Student: The target is a PKD domain-containing protein from Paenimyroides.

Target sequence: MRIIGFFSIVILFITACSKDESEHVADCFGQSLFANVHHEISNENSKTVNLNVTYSSTTHTLKNTIKWNYGDGITETVTGTSTSHTYAKAGSYTVIASVSLVDPNCTFDIKESVVVQ

Starting binder: SMEEEIKKQIEFLEIVRRYLYKYFSEALAKGEANEESKAKFEKQIKITEEEIKILKELLKALQ

In silico complex, binder last:
């Protein structure tokens, strides 16, 4: 189970029923190579994280809204590529940014581990 | 069957491998690859190729 190959399969575990669906999923996964989430803990509040998405390809354009799941039960749709969030409790959180491209129609999730004190 | 599921997974991973190379090669040609996209590509292609190899060996052993 904790086999390395399991992660590869899990990342792309949608074994679609048709070849066209498989091609679309794989295509979107390939485009996600260029999307990343970065974070910085606020100097003013140790429980506040500043988050931003970067996308390093010029071939495609990000949609201008990003859905954020902060890992504490709070979600938020934000215009632009940056957001800020304050956690109620110190801890480790997995933040998920759901990013979409204008063309092709792709949506993919990028995970970022955040620790606040 | 197990054999059919393994074949389907291999086919899917081969498609994934093709798109990873396609988009990363395009980024290199355009000068758009950077340290992050290179690291991501190297990690994902290694995992994908290793899993294909393991599944092909498993399939051969079942036949």
């Amino acid at each position: 189970m904790r086999i390395i190959g399991f992660f590869s399969i899990v990342i792309l575990f949608i074994t679609a029923c048709s070849k066209d669906e498989s091609e679309h999923v794989a295509d979107c996964f390939g485009q996600s190579l260029f999307a990343n989430v970065h974070h910085e803990i606020s100097n003013e509040n140790s429980k506040t994280v500043n988050l931003n998405v970067t996308y390093s390809s010029t071939t495609h354009t990000l949609k201008n809204t990003i859905k954020w799941n902060y890992g504490d039960g709070i979600t938020e749709t934000v215009t632009g590529t940056s957001t800020s969030h304050t956690y109620a409790k110190a801890g480790s959180y997995t933040v998920i940014a759901s990013v979409s491209l204008v063309d092709p129609n792709c949506t993919f999730d990028i995970k970022e581990s955040v620790v606040v004190q | 069957s197990m054999e059919e599921e393994i074949k389907k997974q291999i086919e899917f991973l081969e498609i994934v491998r093709r798109y990873l190379y396609k988009y990363f090669s395009e980024a290199l040609a355009k000068g758009e690859a950077n340290e992050e996209s290179k690291a991501k590509f190297e990690k994902q292609i290694k995992i994908t190729e290793e899993e294909i190899k393991i599944l092909k060996e498993l399939l051969k052993a079942l036949q």

Tutor: Every structure and outcome here is predicted, and none is measured.

Student: What happens to binding when the binder carries Y23->V, A27->F and I47->S?

Tutor: Predicted binding deteriorates sharply, so the starting design remains the reference. Binder Y23 originally hydrogen-bonds to target D27 and Q31, A27 rests against target F34, and I47 has no lasting contact. The edited binder cannot be placed reliably. Losing those bonds or crowding F34 could be responsible.

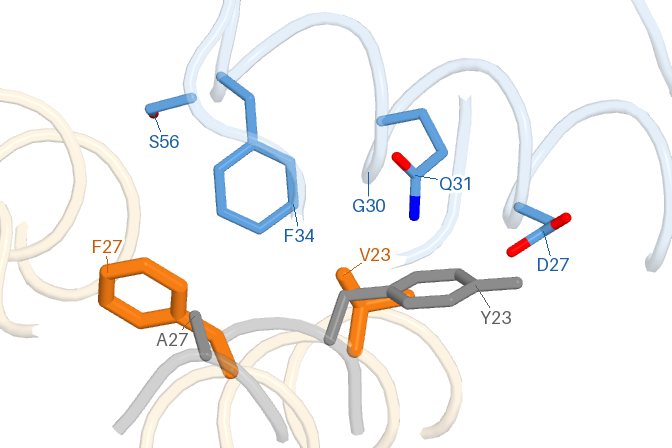
Binder edits Y23->V and A27->F, with old side chains gray, new ones orange, and target residues including D27, Q31 and F34 blue. Dashes in these pictures mark polar contacts in a single prediction; the description keeps to bonds found in a majority of the models.

Student: Do F12->Y, E36->D and K40->R help or hurt?

Tutor: They hurt badly in the prediction, and the binder shifts. Its residue 12 leaves target L12, S22 and V25 for I14, S18 and K19, while residue 36 trades target N36 and H38 for K111. Binder R40 bonds to target S32 but lacks the lysine's contacts with L33 and A35. No single edit can be blamed.

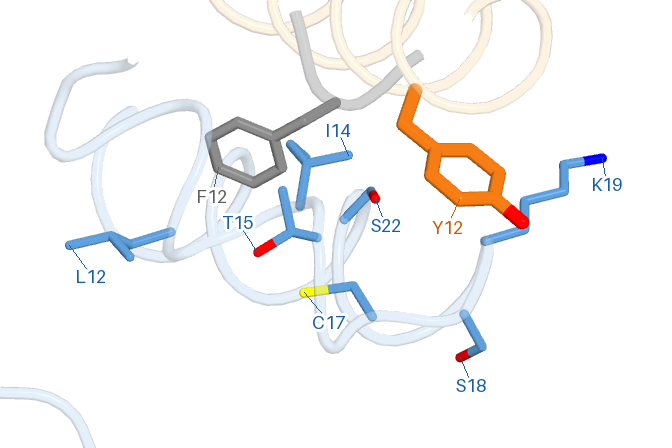
Binder edit F12->Y with target L12, I14, S18, K19 and S22.

Student: Is F41->M likely to hurt the interaction?

Tutor: No, it is predicted to help, and this design becomes the reference. Binder F41 touches target L33, whereas methionine reaches both L33 and F34, perhaps because its flexible chain adapts to that hydrophobic pair. Binder S37 also gains a hydrogen bond to the target's L33 backbone, though some contacts elsewhere are lost.

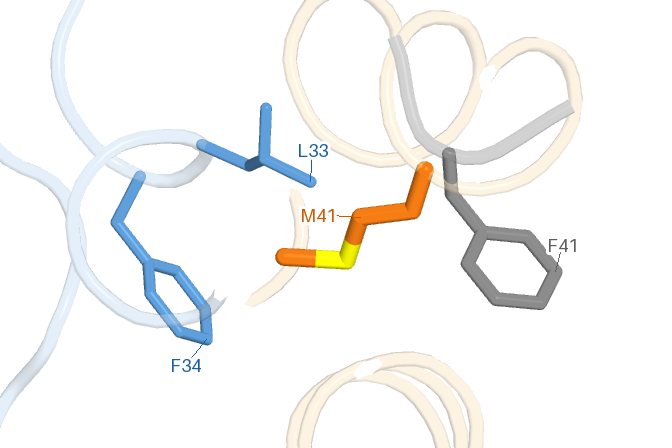
Binder edit F41->M with target L33 and F34.

Student: Any binding benefit from S37->V, M41->F and I54->L?

Tutor: Yes, a predicted benefit, and all three carry forward. Binder residue 37 exchanges hydrogen bonds with target L33 and N36 for nonpolar contact with F34. The restored binder F41 touches both L33 and F34, and residue 54 stays off the interface. Valine plausibly suits the aromatic ring, but its effect is not isolated.

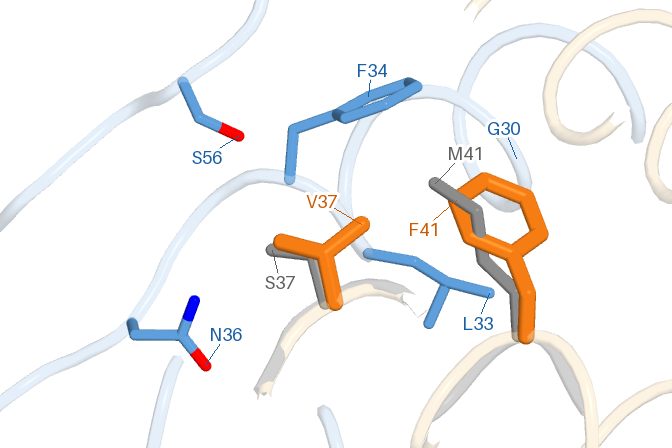
Binder edits S37->V and M41->F with target L33, F34 and N36.

Student: With L20->N, K40->V and Q44->A, would the complex be more or less stable?

Tutor: Much less stable, as modelled. In the reference, binder L20 and Q44 lie against target F29, and binder K40 hydrogen-bonds to target N36 and the backbone of L33 and A35. Valine's side chain cannot form those bonds. The binder shifts, its N20 and V40 only graze the target, and A44 makes no lasting contact.

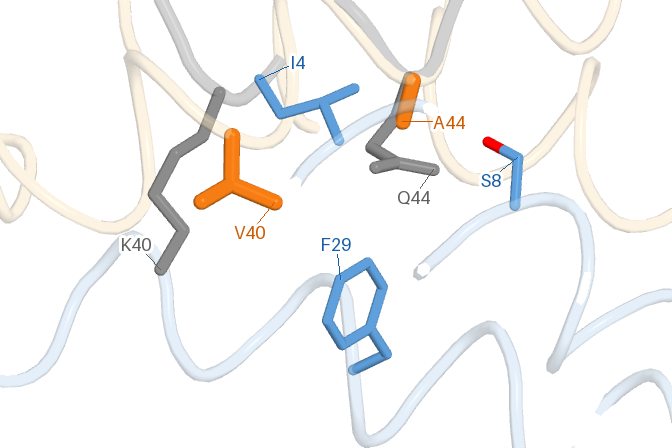
Binder edits K40->V and Q44->A with target I4, S8 and F29, the old binder overlaid on the new pose.

Student: What happens to binding with Y23->N, K30->R and E51->S?

Tutor: Predicted binding stays about level, so the reference stands. Binder N23 keeps the tyrosine's hydrogen bonds to target D27 and Q31. Binder residue 30 loses its bond to target T59, and residue 51 its faint contact with target S8 and V10.

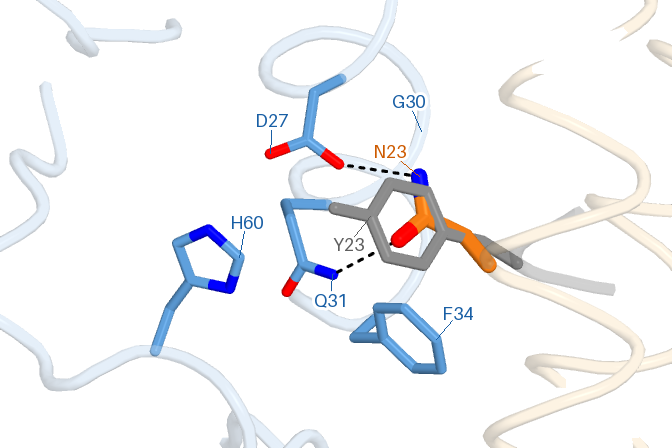
Binder edit Y23->N with target D27, Q31 and F34.

Student: Does Y23->N alone help or hurt?

Tutor: Neither, by prediction, and it is not adopted. The amide still bonds to target D27 and Q31 while covering less surface than the ring, and binder F41 gains contact with target G30. This suggests that hydrogen bonding matters more here than size.

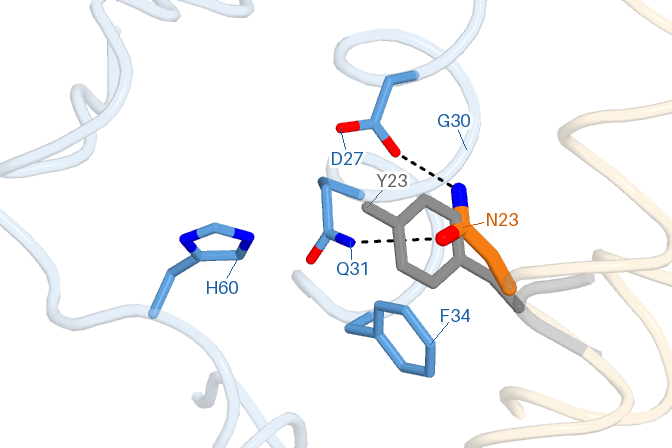
Binder edit Y23->N with target D27, G30 and Q31.

Student: Are F12->W, R18->Q and L20->M likely to hurt the interaction?

Tutor: Yes, the predicted harm is large, with no dependable placement of the binder. In the reference, binder F12 nestles against target I9, S22 and V25, R18 forms a salt bridge with target E23, and L20 meets target F29. Glutamine removes the bridging charge and tryptophan may be too bulky, but the causes cannot be separated.

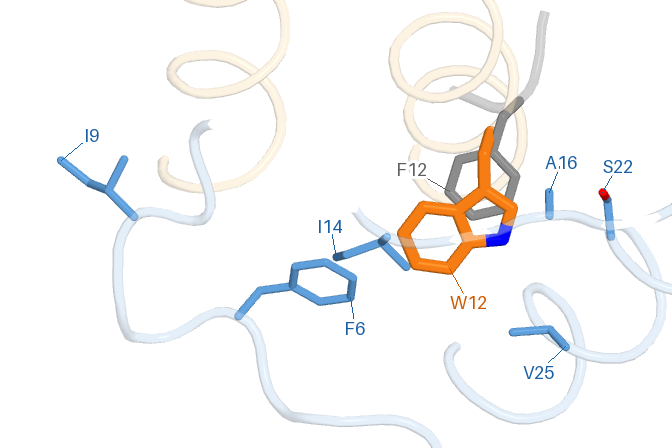
Binder edit F12->W with target I9, S22 and V25.

Student: Any binding benefit from V16->D, E36->Q and E51->L?

Tutor: None, the set is a predicted liability. Binder V16 sits against target A26, while aspartate only brushes A26 and F29, probably a poor setting for a charge. Binder residue 36 keeps target N36 but loses H38. A new contact between binder L51 and target I4 apparently does not compensate.

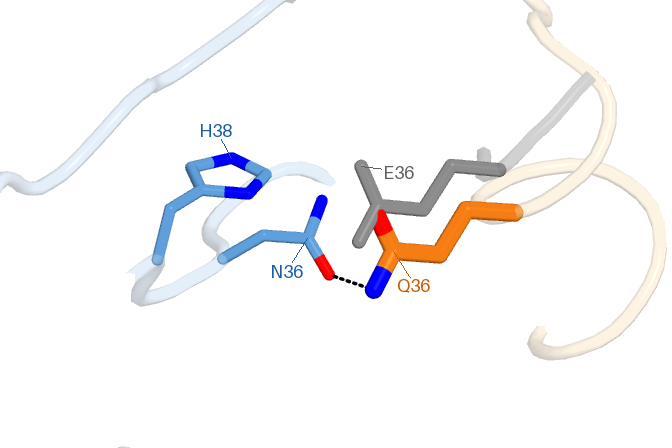
Binder edit E36->Q with target N36 and H38.

Student: If I15->M, E32->Q and E36->A went in, would the complex be more or less stable?

Tutor: Less stable, as computed. Binder M15 adds target A26 to its contacts with S22 and E23. However, binder loop residue 32 loses its hydrogen bonds to target T58, and A36 lets go of target N36 and H38. The polar losses may outweigh the extra packing.

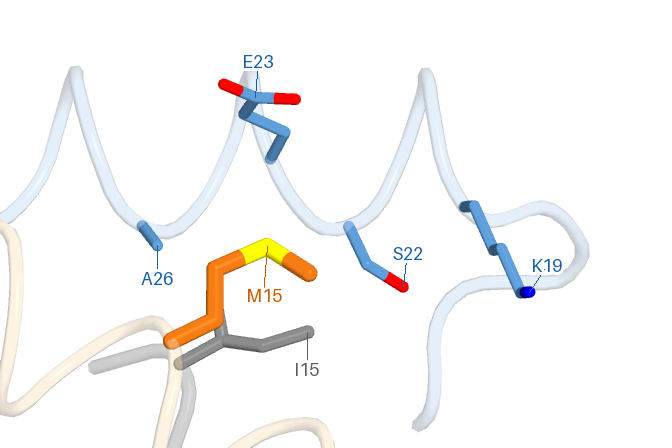
Binder edit I15->M with target S22, E23 and A26.

Student: What happens to binding with E36->R, F41->Y and I47->E?

Tutor: Predicted binding deteriorates. Binder R36 gives up target H38 for a salt bridge with E112 and a bond to the V37 backbone. Binder Y41 adds a bond to the target's G30 backbone, while residue 47 loses its hydrophobic contact with target F7. New polar bonds do not guarantee a better design.

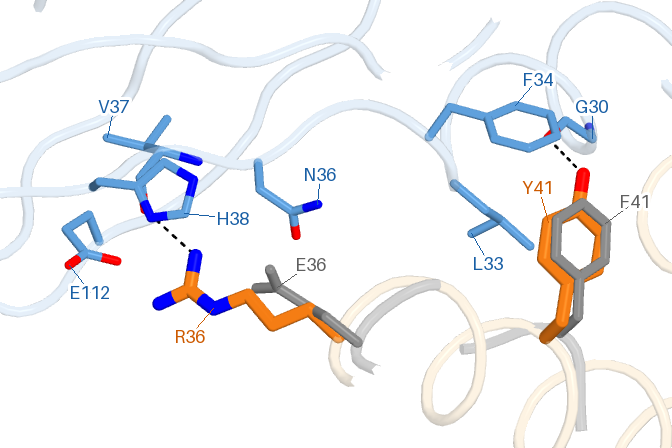
Binder edits E36->R and F41->Y with target G30, V37, H38 and E112.

Student: Do Y23->N, A27->G and E51->S help or hurt?

Tutor: They help in the prediction, giving a new reference. Binder N23 keeps the bonds to target D27 and Q31, residue 27 now only skims target F34, and S51 is off the interface. Binder E32 gains contact with target S56, and F41 with target G30. The earlier level designs containing N23 point toward A27->G, which may let the helix settle closer, but it never appears alone.

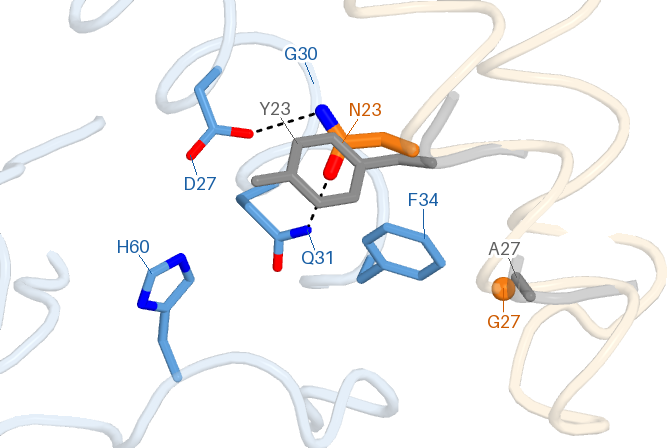
Binder edits Y23->N and A27->G with target D27, G30, Q31 and F34.

Student: Are E5->L, L13->V and Q44->F likely to hurt the interaction?

Tutor: Yes, they are expected to hurt. Binder residues 5 and 13 have no lasting target contact either way, and F44 meets target F29 and L33 as glutamine does. Yet binder K40 loses its bond to the target's L33 backbone, and F41 loses target G30 and F34. The ring may disturb its neighbours, though the other edits could contribute.

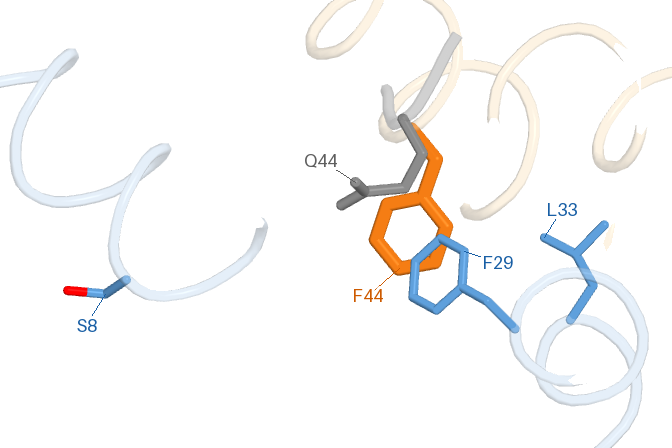
Binder edit Q44->F with target F29 and L33.

Student: Any binding benefit from K40->L?

Tutor: None, it is a computed liability. Leucine touches target F7 and L33 but cannot replace the lysine's hydrogen bonds to target N36 and the backbone of L33 and A35. Binder E36 also loses its bond to target H38. As a lone edit, this is good evidence that the lysine's charged tip matters.

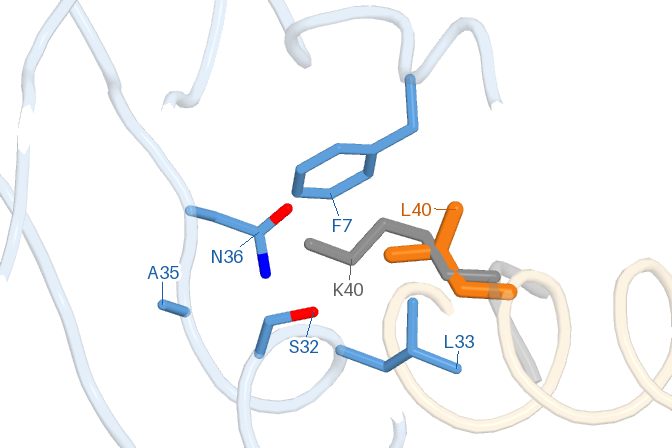
Binder edit K40->L with target F7, L33, A35 and N36.

Student: With N23->D, V37->S and Q44->N, would the complex be more or less stable?

Tutor: Far less stable by prediction, with no trustworthy arrangement to inspect. Judging from the reference, binder D23 would face the like charge of target D27, S37 would remove nonpolar cover from target F34, and the shorter N44 might fall short of target F29 and L33.

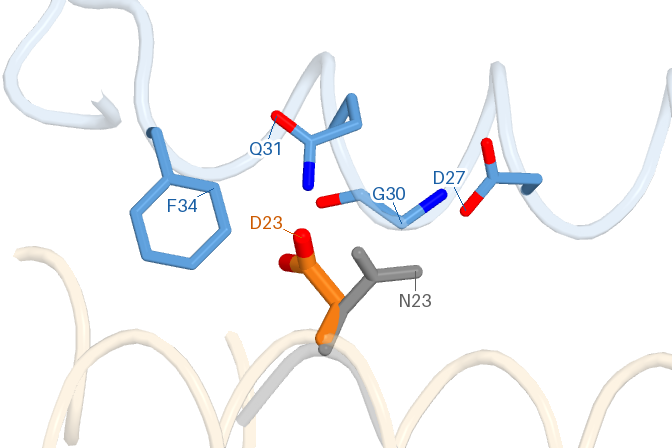
Binder edit N23->D with target D27 and Q31, overlaid on the earlier design's pose.

Student: What happens to binding with Q44->E, I45->V and E49->K?

Tutor: Modelled binding deteriorates. Binder residue 44 keeps target F29 but loses L33, and binder K40 loses its bonds to target L33 and N36. Binder residues 45 and 49 remain off the interface. A charge beside this hydrophobic patch may be unfavorable, or may draw K40 away.

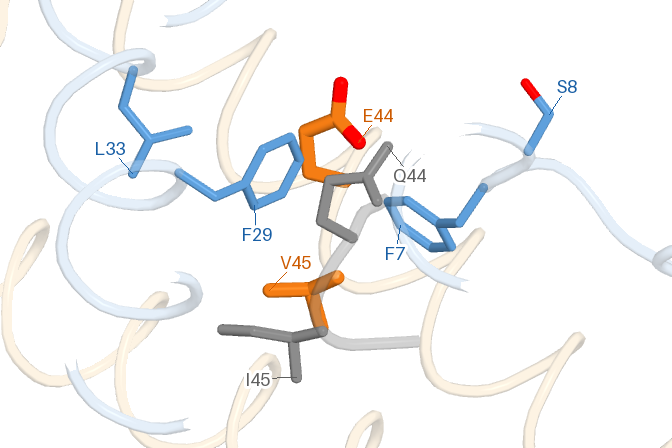
Binder edits Q44->E and I45->V with target F29 and L33.

Student: Do E32->L, E36->S and F41->E help or hurt?

Tutor: They hurt severely in the prediction, leaving the binder's position uncertain. Leucine cannot reproduce binder E32's side-chain bonding to target T58, and serine may be too short to reach target H38 as E36 does. Binder E41 would put a charge where a ring contacts target G30, L33 and F34. Any of these could contribute.

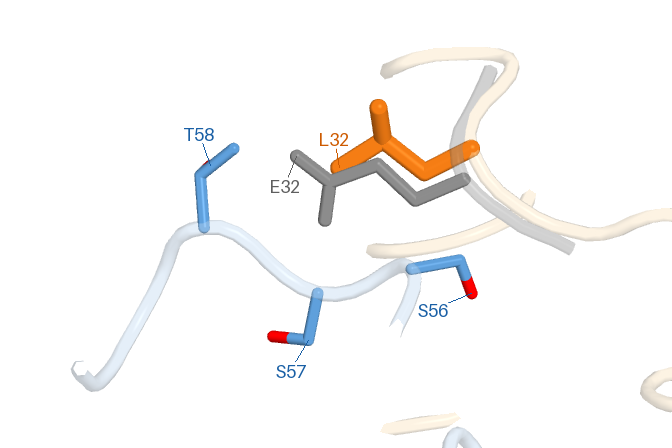
Binder edit E32->L with target S56, S57 and T58, overlaid on the earlier design's pose.

Student: Is F12->Y alone likely to hurt the interaction?

Tutor: No, the predicted interaction stays about the same, and the reference is kept. Tyrosine retains target S22 but loses V25. This suggests the earlier design containing F12->Y suffers from its other edits or their combination, though the surrounding sequence differs.

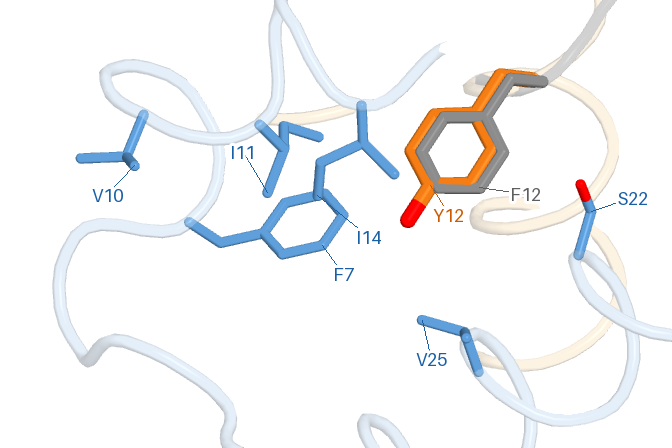
Binder edit F12->Y with target S22 and V25.

Student: Which design is best overall?

Tutor: The one carrying Y23->N, A27->G, S37->V, E51->S and I54->L. It is predicted to be far better than the start, with a confidently modelled interface.

Final binder: SMEEEIKKQIEFLEIVRRYLYKNFSEGLAKGEANEEVKAKFEKQIKITEESIKLLKELLKALQ

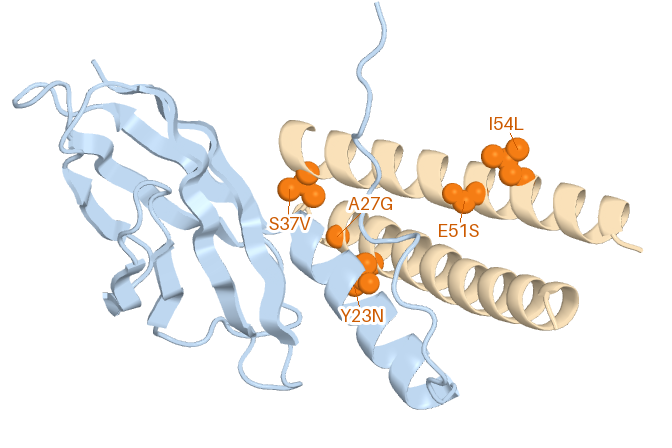
The whole final complex, with the target pale blue, the binder pale orange and side chains that differ from the start as orange spheres.

Student: What does this target want from a binder?

Tutor: The predictions favor covering target F29, L33 and F34 with uncharged side chains: binder L20, V37, Q44, and phenylalanine or methionine at 41. Binder F12, I15 and Y19 extend the packing along target S22 to D27, with tyrosine tolerated at 12.

Around that patch, they favor specific hydrogen bonds: binder K40 to target N36 and the nearby backbone, E32 to target T58, E36 to target H38, and asparagine or tyrosine at 23 to target D27 and Q31. A very small residue at binder position 27 appears to suit N23.

The clearest thing to avoid is a hydrophobic replacement for binder K40. Less certainly, since these edits come in groups, the predictions also disfavor replacing binder E32 or E36, adding bulk at 27 or 44, and placing negative charges at 16, 23, 41 or 44.